User: The target is a nuclear transport factor 2 family protein from Sorangiineae bacterium MSr11367.

Target sequence: MNDDQSQLLEMTQLGFIAFRNSEPALLEAILAPEFVTLGPGMPEMSRAAFLEWVRSSTGTIVSVEGESLGAHVFGETGVVSGVQRSHFRTEAGEVLNVAAFTQVFVRRDGRWQAVYSYWVPWDQLAATVSP

Starting minibinder: MSEEEKRELQRLMREALEAMIADLEEQQREGRLDPEREERLEEILSQARATLASPEVTLSSAYAVMQEYLAFNDGDAEELRAMFRKILRLA

Folding the sequences together gives this model.
Amino acid sequence: MNDDQSQLLEMTQLGFIAFRNSEPALLEAILAPEFVTLGPGMPEMSRAAFLEWVRSSTGTIVSVEGESLGAHVFGETGVVSGVQRSHFRTEAGEVLNVAAFTQVFVRRDGRWQAVYSYWVPWDQLAATVSP
Amino acid sequence: MSEEEKRELQRLMREALEAMIADLEEQQREGRLDPEREERLEEILSQARATLASPEVTLSSAYAVMQEYLAFNDGDAEELRAMFRKILRLA
Repeated sequence: MNDDQSQLLEMTQLGFIAFRNSEPALLEAILAPEFVTLGPGMPEMSRAAFLEWVRSSTGTIVSVEGESLGAHVFGETGVVSGVQRSHFRTEAGEVLNVAAFTQVFVRRDGRWQAVYSYWVPWDQLAATVSP
Repeated sequence: MSEEEKRELQRLMREALEAMIADLEEQQREGRLDPEREERLEEILSQARATLASPEVTLSSAYAVMQEYLAFNDGDAEELRAMFRKILRLA
């Protein structure tokens, strides 16, 4: 794994930490101004909307973990894919949320910034691969 | 996270901040920067010192300083990046 792939995986890990901790300030350092995030059944969120959503999640997220992470570099574009497992605290108890994701980064001024992420909930993924 | 792990994370983040401050102070002493870069250096140094002075350094505050430092000075980033990898493993 080359240095760029390692950087992309590190930035993805920072994103998991930011989400777990409800720390939008950490995400501000990762996200490009034009960042968008979306997925099936979710409206597209701008950078500002996503930061506010993370801020509003304070105290509800127990853990966030990634698995099956892969990083690919195409010139000044980087792509990380994998699965995110998040445990949330709710009134009804802990809930596990699992989603496959693809996150796209661009290199600008010697650093990577996230510009796009796409999320597929696990039950959507499982339905897709069923015979 | 255990209390031992929290203390180690604090130590590592403070060590990274101290390394960045030391390097920026060295560049300031050399006196070779144009006015725009000197002003930028002072801003980053002020932010790093304020962060280090906090009773508790947060990951977001340490990372913000690190990103400003890397954007300003990319020449000696390898050691700093190694420090942050250790930080990420604990966080």

Expert: Every structure and outcome here reflects a prediction model's view of the interface, not a laboratory measurement.

User: With the starting binder as the reference, characterise the predicted effect of changing its Tyr63 to Leu, Gln67 to Leu, Arg85 to Glu and Leu88 to Ala.

Expert: Unfavourable: predicted binding suffers, so the reference stays. In it, Tyr63 rests against target Leu14, Leu26 and Ala29, Gln67 grazes Ala29 and Arg111, Arg85 forms a salt bridge with Glu10, and Leu88 covers Glu10 and Leu14. The variant cannot be placed reliably. Lost hydrophobic bulk and an acid facing target Glu10 are plausible causes, but neither is isolated.

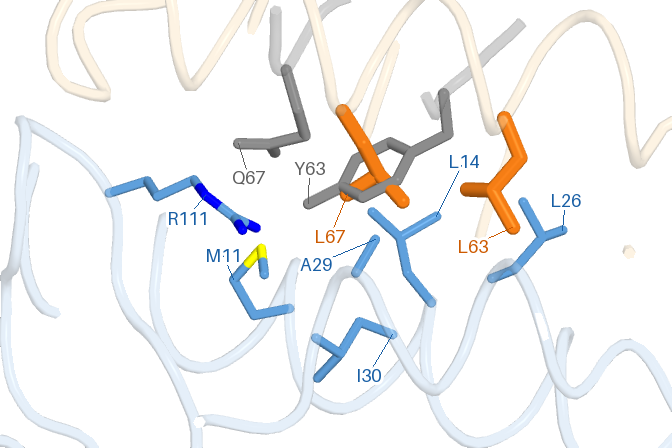
Gln67 to Leu and Tyr63 to Leu near target Leu14, Leu26, Ala29 and Arg111, with old side chains gray, new ones orange and target residues blue. Here and below, any dashes link polar atoms that lie close in one sampled model; a bond that most other predictions lack is treated as absent in the text.

User: Is the variant with Leu70 to Asn and Asn73 to Lys predicted to bind more strongly than the reference?

Expert: Yes, stronger, and it becomes the reference. Leu70, in the binder's third helix, had no lasting contact, whereas Asn70 hydrogen-bonds to target Gln7. Loop position 73 stays unengaged. The new bond may help, although the changes come together, and binder Arg40 also ends up near the like-charged target Arg111.

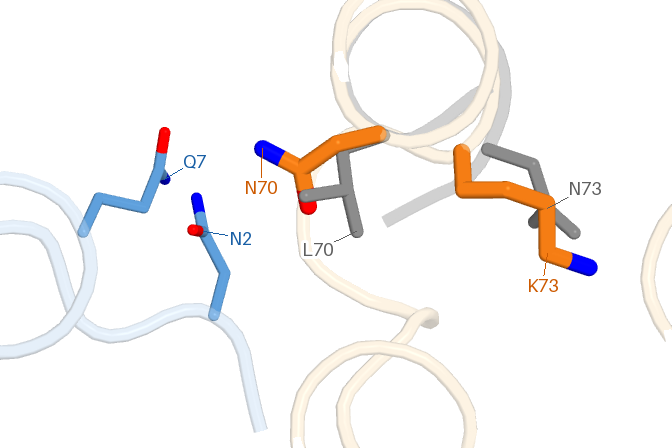
Leu70 to Asn and Asn73 to Lys near target Asn2 and Gln7, with the old binder overlaid on the new pose.

User: After Ser60 to Ala and Glu78 to Arg, is the binder expected to attach better?

Expert: Yes, it attaches better in the prediction, and both changes are kept. Ala60 lies against target Ala25 and Leu26, as serine did, and position 78 makes no consistent contact either way. Binder Gln67 gains a hydrogen bond to the backbone of target Ala29. Alanine may suit the nonpolar patch and steady the helix, but its share is uncertain.

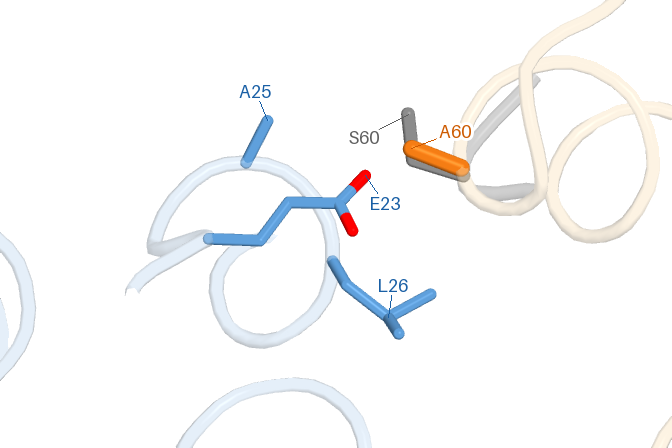
Ser60 to Ala beside target Glu23, Ala25 and Leu26.

User: With Arg85 to Lys, does the modelled binder still hold on as well?

Expert: Yes, about as well in the model, and the reference stands. Arg85, in the fourth helix, lies against target Glu10 and pairs with its charge. Lysine instead hydrogen-bonds to target Ser6, which suggests that this particular salt bridge is replaceable.

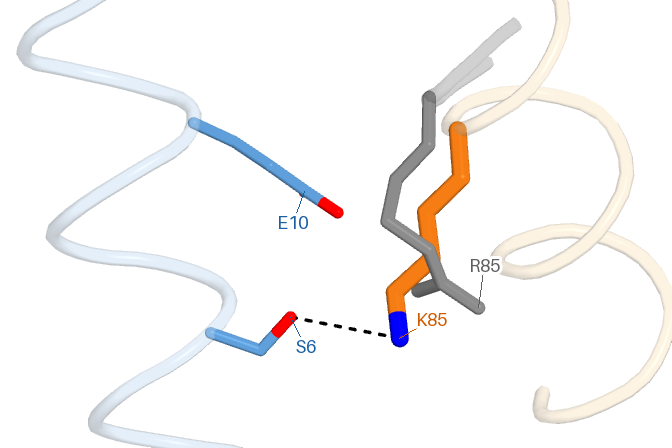
Arg85 to Lys with target Ser6 and Glu10.

User: Is predicted binding lower or higher after Arg81 to Asn?

Expert: Lower, so Arg81 stays. From the fourth helix, it forms salt bridges with target Asp3 and Glu10 and leans on Gln7. Asparagine keeps none of these contacts, probably because it is too short and carries no charge for this acidic stretch.

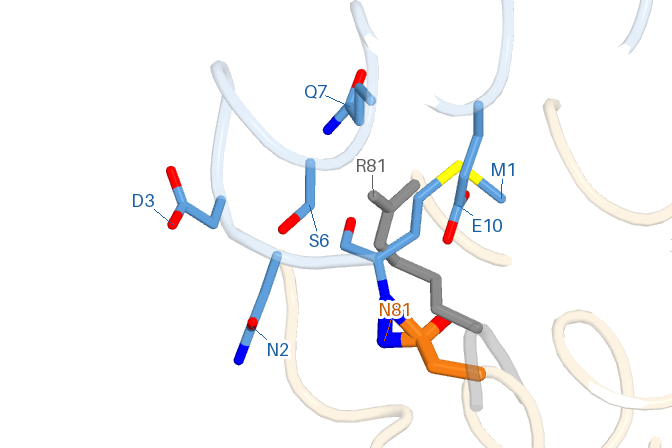
Arg81 to Asn near target Asp3, Ser6, Gln7 and Glu10.

User: What is the predicted effect of Ala64 to Glu?

Expert: Favourable: predicted binding improves, and this is the new reference. Ala64, in the third helix, had no stable partner. Glutamate reaches target Arg111 to form a salt bridge, and binder Gln67 settles against that same arginine. This lone change suggests that supplying an opposite charge here pays off.

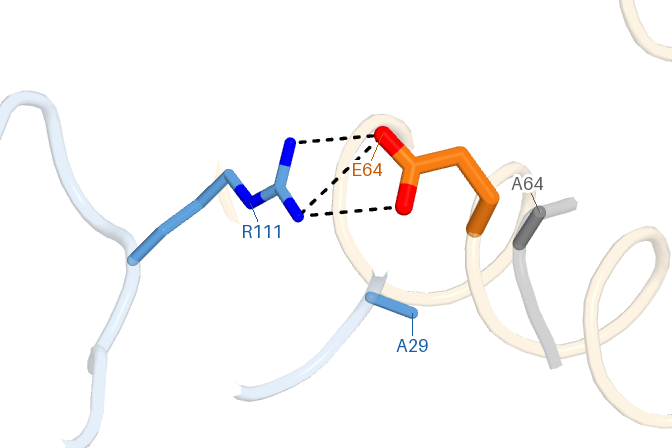
Ala64 to Glu with target Ala29 and Arg111.

User: Is the variant with Arg85 to Leu and Ala91 to Phe a stronger predicted binder?

Expert: No, far weaker, and it is dropped. In the reference, Arg85 pairs with target Glu10, and the backbone of terminal Ala91 hydrogen-bonds to target Arg20. The variant has no dependable placement. Leucine may be ill suited to a polar spot, or phenylalanine may crowd the end of the interface; the two cannot be separated.

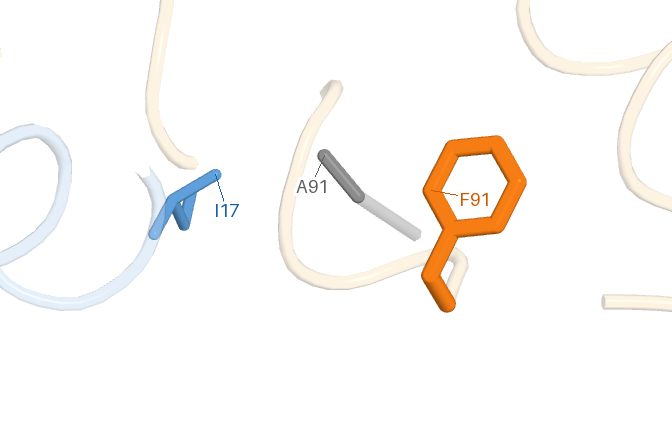
Ala91 to Phe near target Ile17, with the variant overlaid on the earlier design's pose.

User: Does the binder attach better in the prediction after Leu88 to Ile?

Expert: Yes, it is predicted to attach better, and Ile88 is carried forward. This fourth-helix residue keeps its contacts with target Glu10 and Leu14 and adds Gln13. The gain comes even though binder Leu59 leaves target Ile17 and Arg81 loses its bridge to target Glu10. Isoleucine's branching presumably fits the target helix more closely.

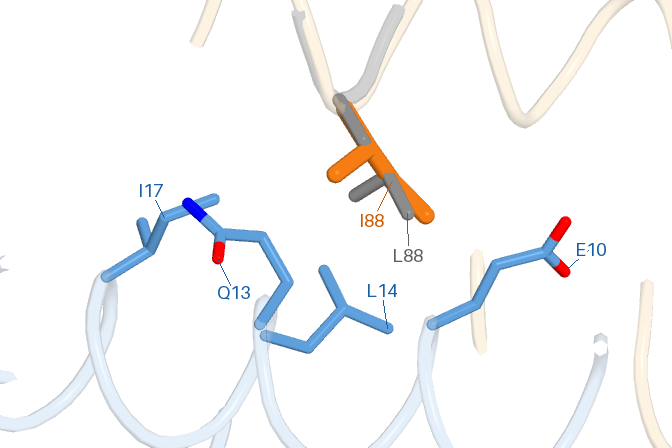
Leu88 to Ile against target Glu10, Gln13, Leu14 and Ile17.

User: With Ile88 to Ala, is the binder expected to hold on as well as before?

Expert: No, its predicted hold is much poorer, so isoleucine stays. Where Ile88 covered target Glu10, Gln13 and Leu14, alanine only brushes Leu14 and Ile17. Binder Leu59 also loses touch with target Leu14. The position appears to need substantial hydrophobic bulk.

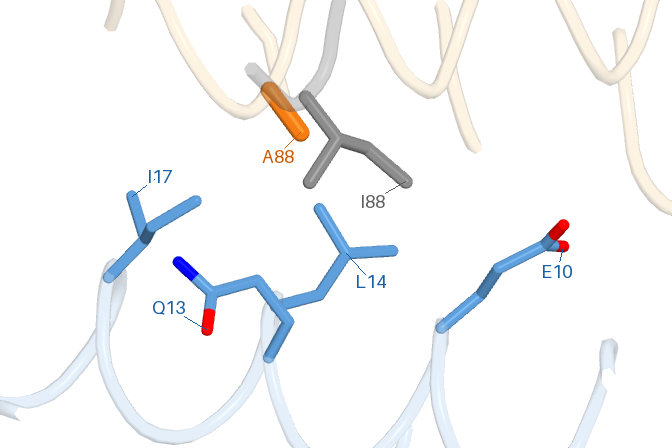
Ile88 to Ala opposite target Glu10, Gln13, Leu14 and Ile17.

User: Is computed binding lower or higher after Tyr63 to Val and Glu68 to Asp?

Expert: Higher, making this the reference. Tyr63 was by now touching only target Leu14, while valine meets both Leu14 and Leu26. Asp68 preserves the salt bridge to target Arg111. Binder Glu64 gains contact with target Ala29, Phe84 meets Glu10, and Arg81 recovers its Glu10 bridge, although Leu59 leaves Leu14. The smaller side chains may let the helices seat better, but neither earns the credit alone.

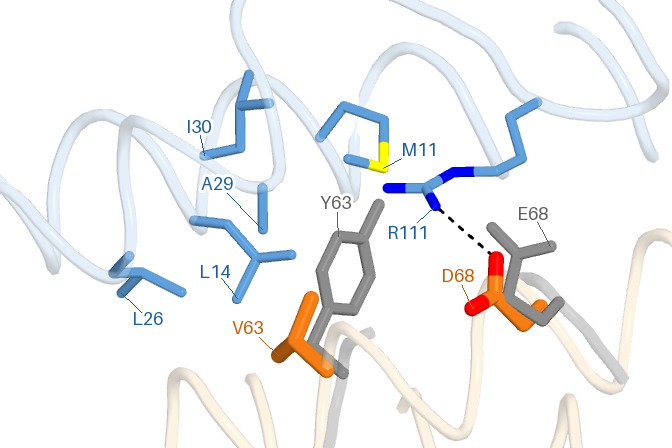
Tyr63 to Val and Glu68 to Asp with target Leu14, Leu26, Ala29 and Arg111.

User: Characterise the modelled effect of Asp76 to Pro and Phe84 to Met.

Expert: Very unfavourable: modelled binding suffers greatly, and neither is kept. Loop residue 76, previously unengaged, now touches target Gln7, while binder Arg81 loses that contact. Phe84 lay against target Glu10 and Leu14, but methionine only skims Glu10. Binder Ala91 gains target Ile17. Proline might reshape the loop and shift the fourth helix, so methionine need not be the cause.

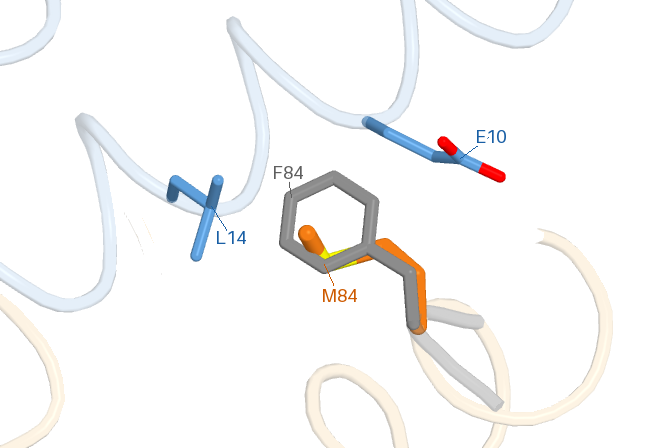
Phe84 to Met beside target Glu10 and Leu14.

User: Is the variant with Leu59 to Met, Val63 to Arg, Asp68 to Gln and Arg85 to Leu predicted to be stronger?

Expert: No, far weaker in the prediction, and the reference stays. There, Leu59 touches target Leu26, Val63 touches Leu14 and Leu26, and Asp68 and Arg85 pair with Arg111 and Glu10 respectively. No trustworthy arrangement emerges for the variant. It puts a charge against a hydrophobic patch and removes charged partners elsewhere, any of which could hurt.

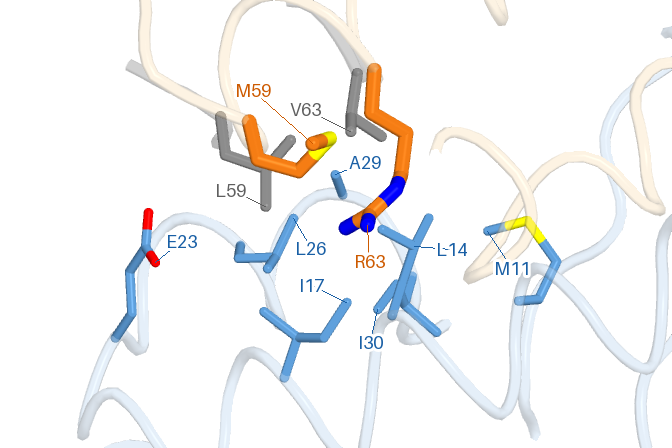
Val63 to Arg and Leu59 to Met near target Leu14, Ile17 and Leu26, with the variant overlaid on the earlier design's pose.

User: After Gln67 to Met and Arg81 to Tyr, is the binder expected to attach better?

Expert: No, it is expected to attach less well, and both are discarded. Met67 still lies against target Met11 and Arg111 but lacks glutamine's hydrogen bond to the Ala29 backbone. Tyr81 touches target Gln7 and Glu10 without arginine's salt bridges to Asp3 and Glu10, and binder Phe84 loses Glu10. Simple contact seems a poor substitute for these polar interactions.

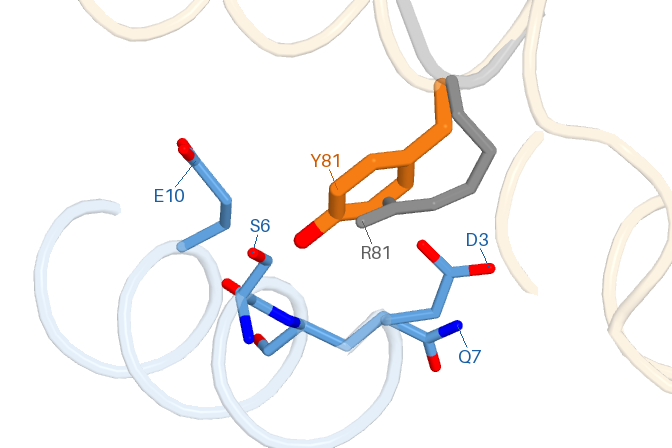
Arg81 to Tyr with target Asp3, Ser6, Gln7 and Glu10.

User: Does the variant with Glu64 to Arg and Ile88 to His hold on as well in the model?

Expert: No, its modelled hold is far worse, so it is set aside. The binder adopts a different pose. Glu64's contacts with target Ala29 and Arg111 give way to a faint touch of Arg64 on target Tyr118, and His88 keeps none of isoleucine's contacts. Repulsion from target Arg111 and loss of the hydrophobic anchor could both contribute.

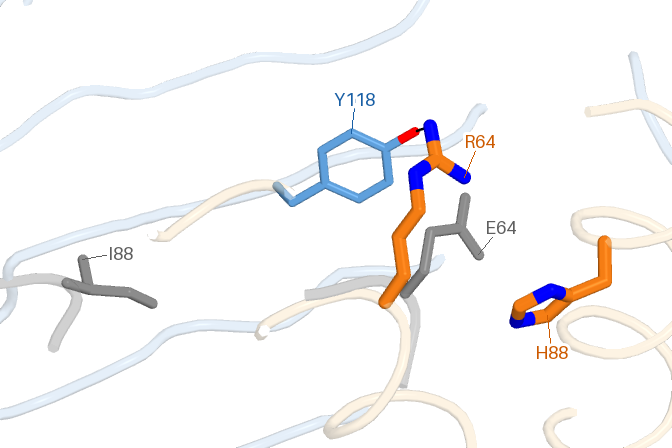
Ile88 to His and Glu64 to Arg, with target Tyr118 drawn and the old binder overlaid on the new pose.

User: Is predicted binding lower or higher after Gln28 to Leu, Ala60 to Ser, Glu64 to Thr and Asp68 to Glu?

Expert: Lower, leaving the reference unchanged. Position 28 stays off the interface, Ser60 still meets target Ala25 and Leu26, and Glu68 still bridges to target Arg111. Thr64, however, only grazes Ala29 and has no salt bridge, and binder Gln67 slips off Arg111. That mirrors the earlier gain from Glu64, making its loss a likely, though unisolated, cause.

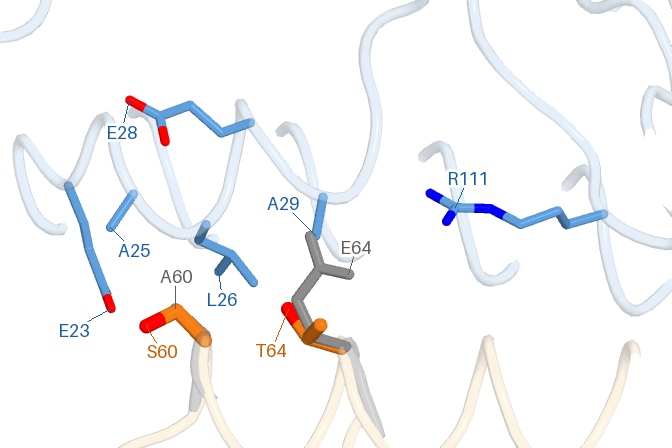
Ala60 to Ser and Glu64 to Thr near target Ala25, Leu26, Ala29 and Arg111.

User: What is the predicted effect of Glu26 to Arg, Phe72 to Val, Phe84 to Met and Arg85 to Gln?

Expert: Favourable: predicted binding improves, and all are kept. Binder positions 26 and 72 have no lasting contact before or after. Met84 retains phenylalanine's contacts with target Glu10 and Leu14, so methionine can be accommodated. Gln85 gives up the salt bridge and just brushes target Glu10 and Gln13. Binder Leu59 regains target Leu14, Asn70 rests on Gln7 as Arg81 leaves it, and Lys73 bridges to Asp3. The contacts do not reveal which change is responsible.

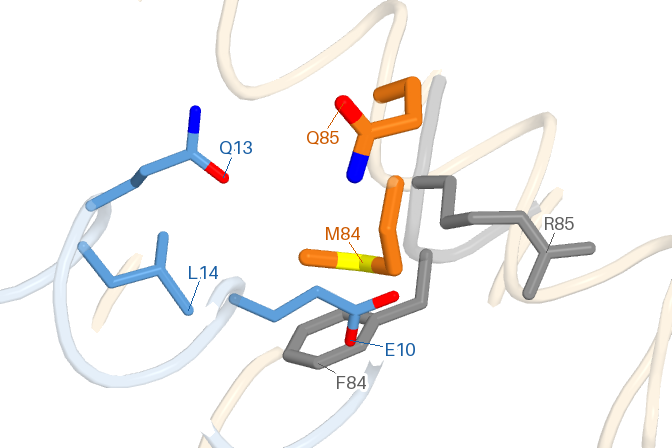
Phe84 to Met and Arg85 to Gln with target Glu10, Gln13 and Leu14.

User: Which design is best overall, and what does this target want?

Expert: That last variant is best, with a confidently modelled interface and far better predicted binding than the start.

Final binder: MSEEEKRELQRLMREALEAMIADLERQQREGRLDPEREERLEEILSQARATLASPEVTLASAVEVMQDYNAVKDGDARELRAMMQKIIRLA

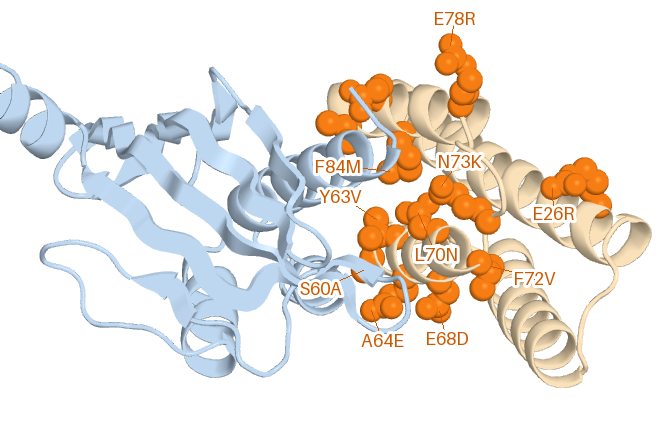
The final complex, with the target pale blue, the binder pale orange and side chains that differ from the start as orange spheres.

The predictions favor nonpolar side chains from the binder's third and fourth helices over target Leu14, Ile17, Ala25 and Leu26: Leu59, a small Ala60, a compact Val63, Met or Phe at 84, and Ile88. The evidence is clearest at 88, where isoleucine beats leucine and alanine fares far worse.

Around that patch, they favor matching charges. Binder Glu64 and Asp68 pair with target Arg111, while Arg81 pairs with target Asp3 and Glu10, and Lys73 with Asp3. Binder Gln67 hydrogen-bonds to the backbone of target Ala29 and Trp112, Asn70 meets target Gln7, and Ala91's backbone bonds to target Arg20. Binder position 85 accepts Arg, Lys or Gln.

They argue against shrinking binder residue 88, or giving up the positive charge at 81 or the negative charge at 64. Arg63, Met67, Pro76, Leu or Glu at 85, His88 and Phe91 also warrant caution, though each appears only alongside other changes.